A tryptophan near the start of the target chain is the landmark of this site, offering a broad aromatic ring beside a stretch of helical surface. The target is a DUF4375 domain-containing protein from Blastocatellia, and the binder is a 118-residue nanobody.

Target sequence: METEDPLAGIWNDLPLTDDVDENLAWYRRLTRVQQVIYSTSNLTAEVYNGGFHQYFDNSSGLNAPEAADNFQELGLDDVADLVKEAMLVFGSDFPRDREARQAFLEAIPGDEPSEWNPFFLLDDRFYEIIKIPGAPPLHDEDRLTVALKNLVVKADS

Starting nanobody: QVQLQESGGGLVQPGGSLRLSCIASGRTFSINPAGWFRQVPGKERTFVSGIFVFIGFTYYVNSVKGRFTISRDRAKNTVYLQMNSLKPEDTAVYYCAAQSDRGNSLYWGQGTQVTVSS

Computed backbone of the complex, before any changes:
Amino acid sequence: METEDPLAGIWNDLPLTDDVDENLAWYRRLTRVQQVIYSTSNLTAEVYNGGFHQYFDNSSGLNAPEAADNFQELGLDDVADLVKEAMLVFGSDFPRDREARQAFLEAIPGDEPSEWNPFFLLDDRFYEIIKIPGAPPLHDEDRLTVALKNLVVKADS
Amino acid sequence: QVQLQESGGGLVQPGGSLRLSCIASGRTFSINPAGWFRQVPGKERTFVSGIFVFIGFTYYVNSVKGRFTISRDRAKNTVYLQMNSLKPEDTAVYYCAAQSDRGNSLYWGQGTQVTVSS
């Protein structure tokens, strides 16, 4: 029996569509470690690249509820709370369906003034709270990177 | 839309080394995770190595651990696969892959041939 790196299973049976049930079923087949890494790192990558607007516009935004829970599980409660605030921009019933999220986002004025972009201040808060306090500005590591390294070390033991 | 371009394949003797590169192009996208797959003619593509590009976590199929090293350069949107101690069974077309922004499907490169032969 071939032993694989615990993260390799992430590539198995990827859905070909944005269908909510297919994507949730795939996510639920991941190990817990895989779920935590996938959900939180994808949110973080999207938010660094184009903010919460980009995150929710893309397929990975489907897992925002899981990302919030998983940030909390990692002990990053302030980040988890911020994700929940961002989800509430859509109202109390967060739309997992990508087309529904995109329709909502389409009503927000595009690249514009902060008062028209509900995510602008949330993005700024994300960039501030994800940093390791006192760390040099040039490093690739942030609070998520450290938490995930600890999670992976524990899973390998 | 993301485009992936592999390079660095070639012919090498057993025990030799090659370094593959995969350059992602596109304006506003994130690639996470990204990785390498390989395919022998007549068989399915199989996973070789992956990386969560933003946080730098790497993972490997067991048969390449200790011999292959995946890495990235976020500034250049590039992922690398350093292949050392190559064996004839490593002979394959190597494909770069990255998670698509449409569902969880993958963007794929065109492939680069690696041939390990004495």

Every structure and binding effect described here is predicted by computation, not measured. Residues are numbered sequentially along each chain, without an antibody scheme.

At the start, that tryptophan, target W11, is surrounded by binder P33, F37, F47, Y59 and L106. CDR2 lies against the target's helices, while CDR3 reaches toward its loops. All substitutions are in the binder, and each variant is compared with the parent, the best design so far.

After Y to I at position 59, the binder is predicted to hold the target more loosely than the parent does. This CDR2 tyrosine rests against target D5, L7, A8 and W11 and hydrogen-bonds to W11. With isoleucine, the binder cannot be placed reliably. The ring, its hydroxyl or both probably matter, since isoleucine supplies neither.

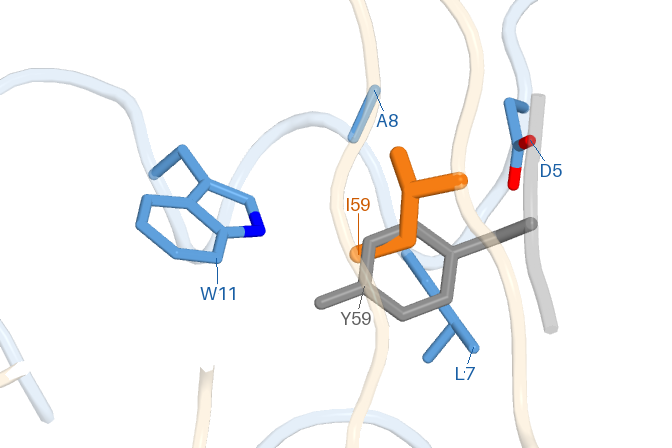
Y to I at position 59, with the old side chain in gray, the new one in orange and target D5, L7, A8 and W11 in blue. Here and below, any dashes link polar atoms that lie close in one sampled model; some don't hold up in repeat predictions, and the text doesn't count them.

The variant with R to Y at position 102 looks like a step backward in predicted binding. The CDR3 arginine only grazes target D18, S59 and R98, yet the tyrosine variant has no dependable bound structure. Such light contacts do not explain the loss.

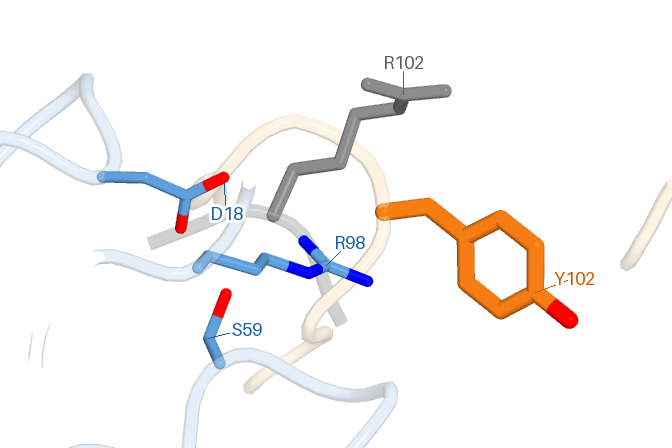
R to Y at position 102, with the variant laid onto the parent's pose near target D18, S59 and R98.

For F to S at position 29, Q to L at position 99 and R to A at position 102 together, the computed change in binding is a large increase. Binder position 99 trades a hydrogen bond and packing with target Y38 for nonpolar contact with target L14. The backbone of binder A102 hydrogen-bonds to target R98, replacing a bond from binder D101, while position 29 still only brushes target N49 and Q54. Elsewhere, binder S30 gains a hydrogen bond to target N58, and binder A97 meets target W11. Leucine plausibly suits this hydrophobic patch, but the credit belongs to the set. This variant becomes the parent.

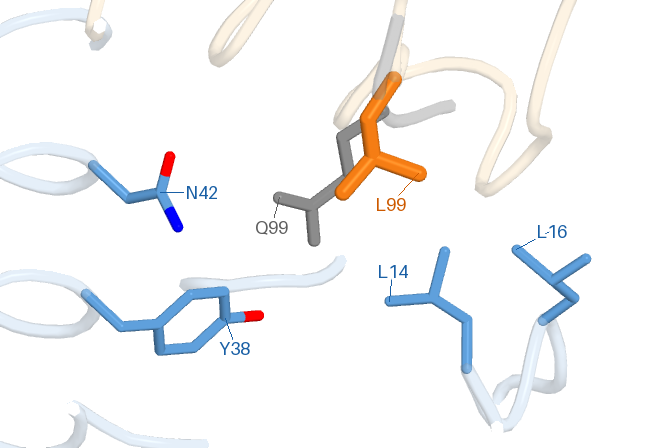
Q to L at position 99, with target L14, L16, Y38 and N42.

In the variant with N to G at position 32, F to I at position 54 and T to S at position 58, the modelled hold is much weaker. Glycine gives up the asparagine's hydrogen bond to target N42 and its contact with target A45. Isoleucine keeps the phenylalanine's partners, target A45 and Y48, and adds N49, while binder position 58 makes no lasting contact either way. Binder S30 also loses its hydrogen bonds to target E46 and N58. Disruption of CDR1's polar contacts is a plausible cause, though no substitution is isolated.

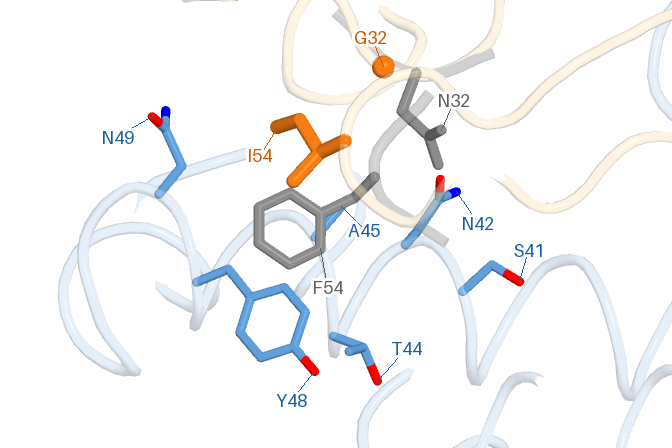
F to I at position 54 and N to G at position 32, with target N42, A45, Y48 and N49 among the residues drawn.

Predicted affinity following F to Y at position 57 and N to Q at position 104 turns out far lower. The phenylalanine lies against target L7, L148, K149 and V152, of which tyrosine keeps only L7 and V152. At binder position 104, the longer glutamine still bonds to the backbone of target T17, but leaves target L16 and bonds to N23 instead of D18. Binder S30 again loses its bonds to target E46 and N58. Either a hydroxyl on a largely nonpolar surface or a displaced amide could be responsible.

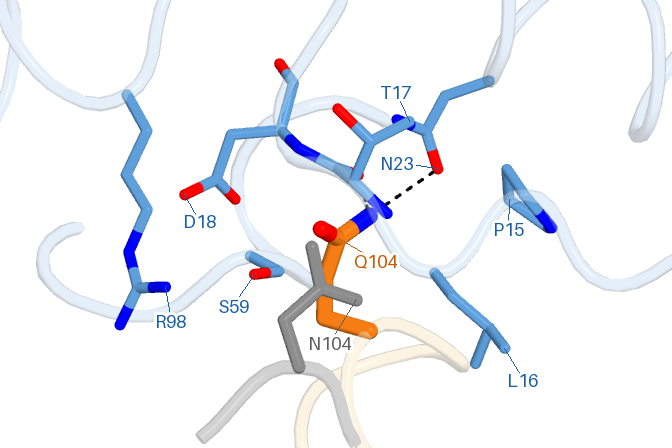
N to Q at position 104, with target P15 through D18, N23, S59 and R98.

The combination of S to Q at position 29, F to L at position 54 and Y to G at position 59 is predicted to be strongly affinity-reducing. No trustworthy complex emerges, so only the old contacts can guide us. Binder S29 is peripheral, but F54 covers target A45 and Y48, and glycine at position 59 removes the side chain that bonds to target W11. The result agrees with the earlier loss of that tyrosine, without singling it out.

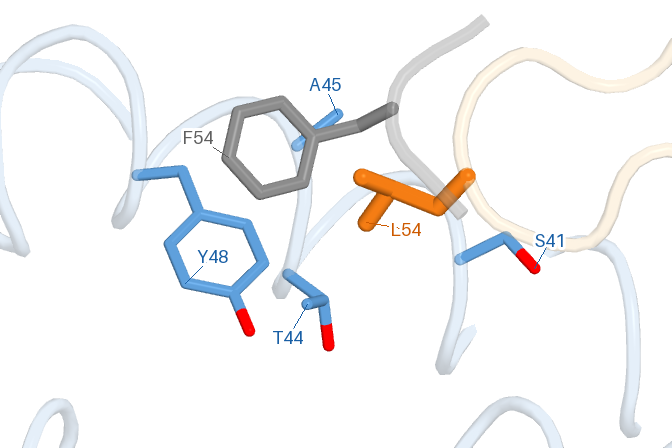
F to L at position 54, with target S41, T44, A45 and Y48.

After L to I at position 99, the binder is expected to grip the target less tightly than the parent does. Isoleucine keeps the contact with target L14 and adds W11. However, binder D101 loses its contact with target N58 and its backbone bond to target S59, and binder L106 leaves target L16. Branching nearer the backbone may shift CDR3, so a local gain can cost the loop elsewhere.

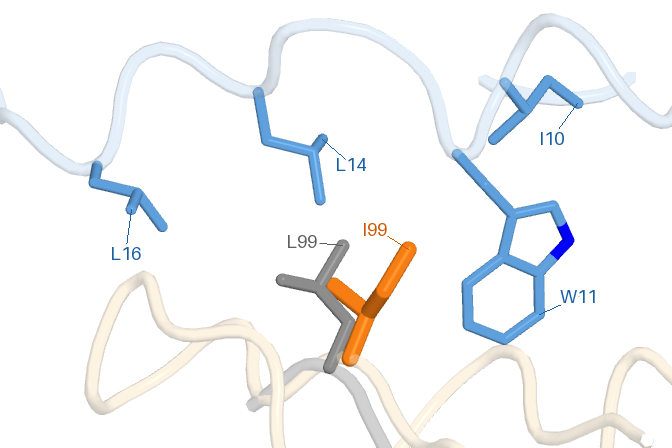
L to I at position 99, with target I10, W11, L14 and L16.

The variant with S to F at position 29, P to L at position 33 and A to S at position 102 looks like a wash in predicted binding. Position 29 goes from glancing contact to none that persists, leucine touches target W11 as proline does, and serine preserves the backbone bond to target R98. Binder K65 gains a salt bridge with target D5, without evident net benefit. The main contacts seem tolerant of this set, and the parent stays.

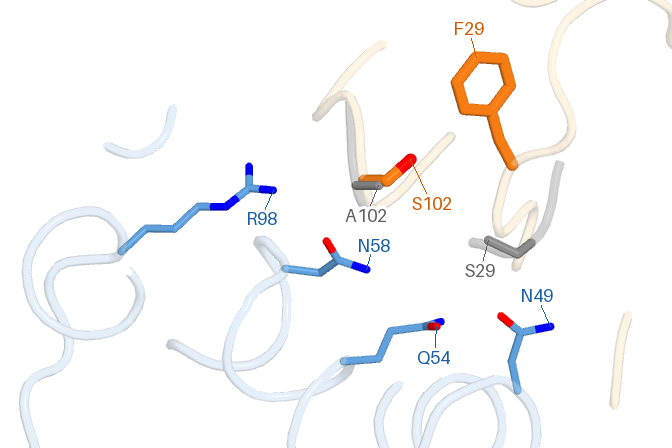
A to S at position 102 and S to F at position 29, with target N49, Q54, N58 and R98.

For S to M at position 29, A to E at position 97 and A to N at position 102, the computed change in binding is a large decrease. The variant has no reliable placement. In the parent, binder A97 sits against target W11, where a larger, charged glutamate would probably be hard to bury. The other substitutions may contribute, particularly at position 102, whose backbone bonds to target R98 in the parent.

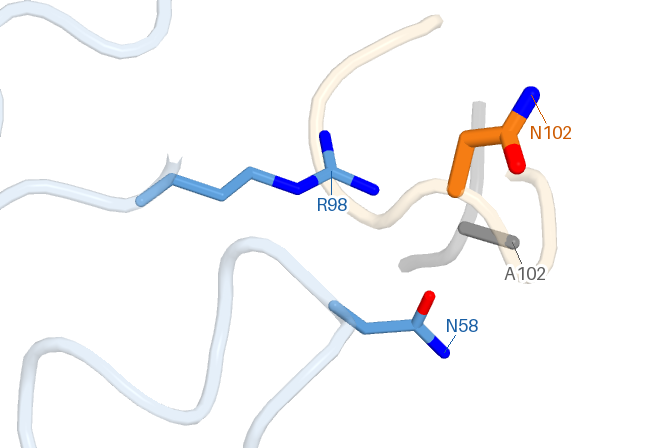
A to N at position 102, with target N58 and R98.

With P to M at position 33 and I to T at position 55, the binder's predicted hold is stronger. Proline touches only target W11, whereas the long, flexible methionine also reaches I10 and Y38. At position 55, isoleucine skims a mixed surface that includes target S41, D142 and L148, and the smaller threonine just brushes target T145. Binder N32 gains a hydrogen bond to target E46, binder Y59 regains packing against target W11, and binder K65 pairs with target D5. Fuller packing around the tryptophan is a reasonable explanation, and both substitutions pass into the new parent.

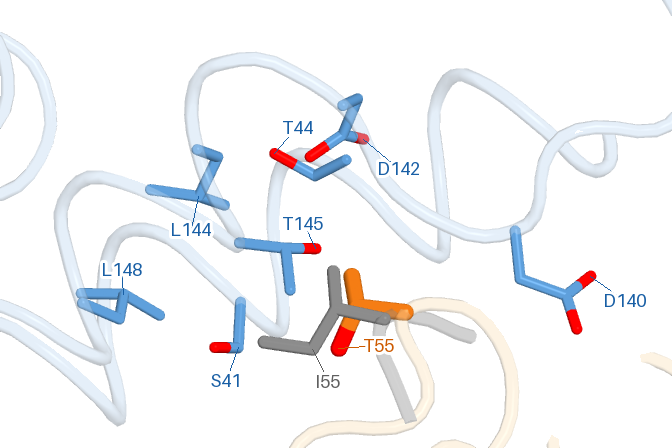
I to T at position 55, with target S41, T44, D140, D142, L144, T145 and L148.

Computed affinity following F to I at position 57 turns out higher. Isoleucine keeps target L148 and K149 but lets go of V152, while binder Y59 gains contact with target I10. A smaller hydrophobic side chain may let CDR2 settle more closely. This substitution is carried forward.

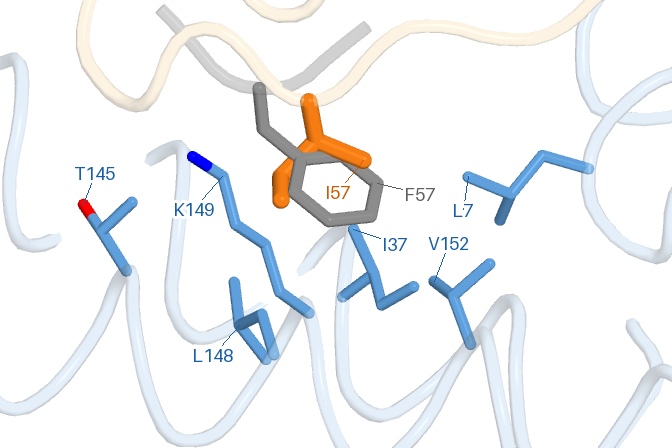
F to I at position 57, with target L7, I37, T145, L148, K149 and V152.

Together, M to Y at position 33, T to Y at position 55 and I to Q at position 57 are classed by the prediction as strongly affinity-reducing. Binder Y33 adds a hydrogen bond to target W11 but loses target Y38. Binder Y55 exchanges the threonine's current contact, target S41, for T44, A45, Y48, D142 and L144, bonding to D142. Glutamine gives up the packing against target L148 and K149, and binder S30 loses its bonds to target E46, Q54 and N58. The new contacts apparently cannot repay those lost.

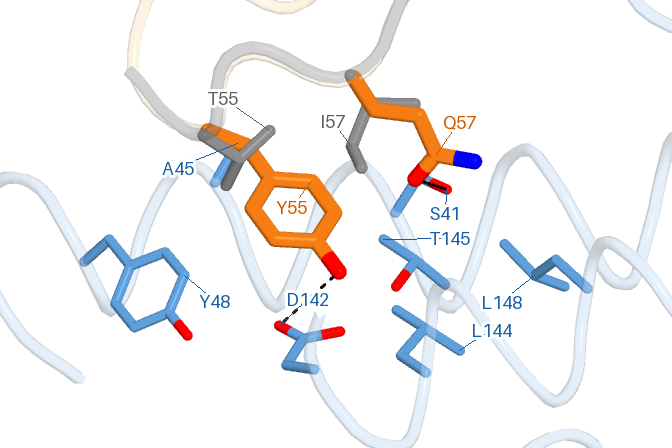
T to Y at position 55 and I to Q at position 57, with the parent laid onto the new pose near target S41, Y48, D142 and L148.

After M to L at position 33, the binder is predicted to hold on more loosely than the parent does. Leucine retains target W11 but not Y38, and a new salt bridge from binder R74 to target D140 does not compensate. Because this substitution stands alone, it suggests that methionine's reach between the two rings matters.

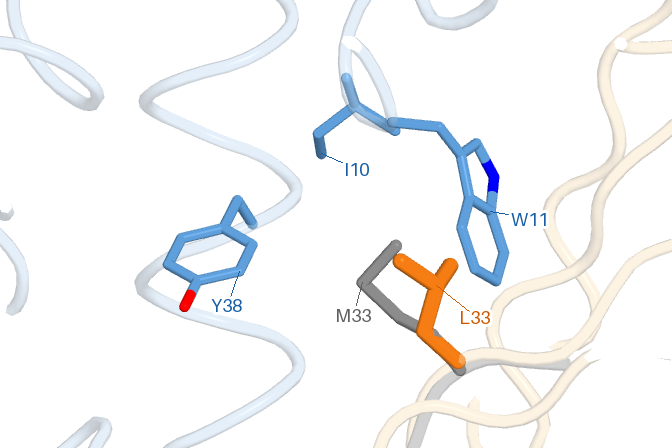
M to L at position 33, with target I10, W11 and Y38.

The variant with S to K at position 30, M to V at position 33 and A to K at position 34 looks like a long step backward in modelled binding. The serine's hydrogen bonds to target E46, Q54 and N58 give way to a faint touch on N58. Valine keeps target W11 but loses Y38, and position 34 only skirts W11 before and after. Binder N32 also loses its bond to target E46. Notice that neither lysine forms a salt bridge, despite that nearby glutamate.

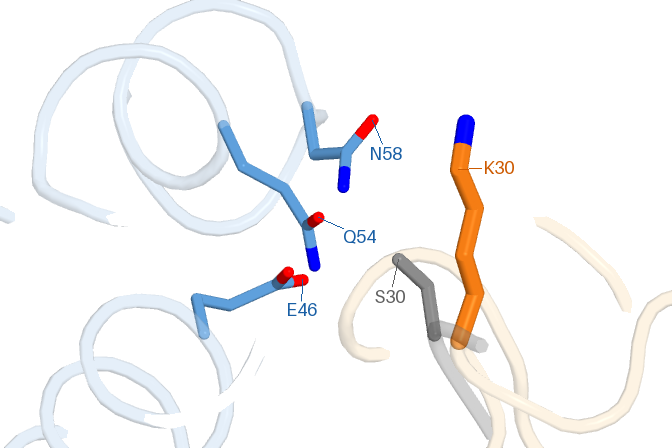
S to K at position 30, with target E46, Q54 and N58.

For F to I at position 52, the predicted change in binding is a large decrease. The phenylalanine presses against target I37, Y38 and S41, and without it no convincing bound arrangement appears. The exchange that helps at position 57 probably removes a needed flat surface here.

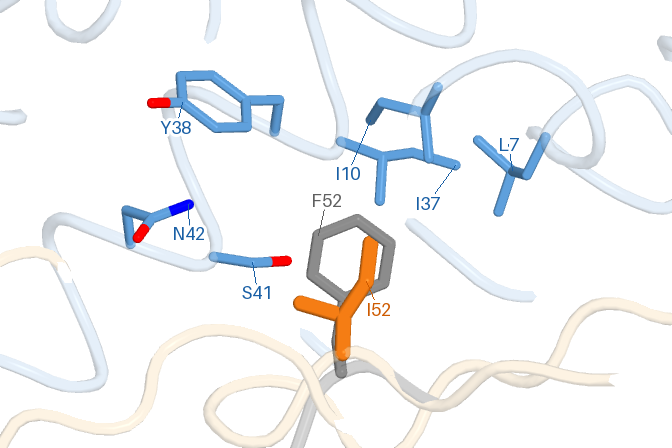
F to I at position 52, with the variant laid onto the parent's pose near target L7, I10, I37, Y38, S41 and N42.

The best design overall differs from the start by carrying S29, M33, T55, I57, L99 and A102. It is predicted to bind far better, with a confidently modelled interface.

Its sequence: QVQLQESGGGLVQPGGSLRLSCIASGRTSSINMAGWFRQVPGKERTFVSGIFVFTGITYYVNSVKGRFTISRDRAKNTVYLQMNSLKPEDTAVYYCAALSDAGNSLYWGQGTQVTVSS

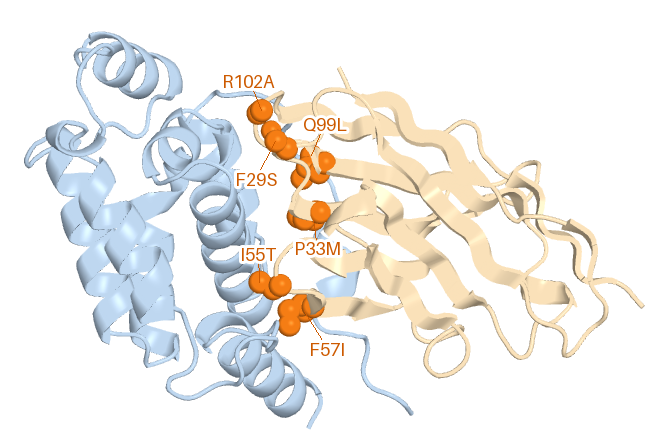
The whole final complex, with the target in pale blue, the binder in pale orange and side chains that differ from the start as orange spheres.

The predictions favor a binder that encloses target W11 with nonpolar and aromatic side chains: M33, F37, F47, Y59, A97 and L106. Single substitutions support tyrosine at binder position 59, phenylalanine at 52, methionine at 33 to span target W11 and Y38, leucine at 99 against target L14, and isoleucine at 57 against target L148 and K149. Less directly, grouped substitutions favor keeping the binder's short hydrogen-bonding S30, N32 and N104, its aromatic F54, and small residues at 55 and 102. The predictions disfavor removing the rings at binder positions 52 and 59, leucine at 33, isoleucine at 99 and tyrosine at 102, and probably also polar groups at 57 or long, charged side chains at 30 and 97.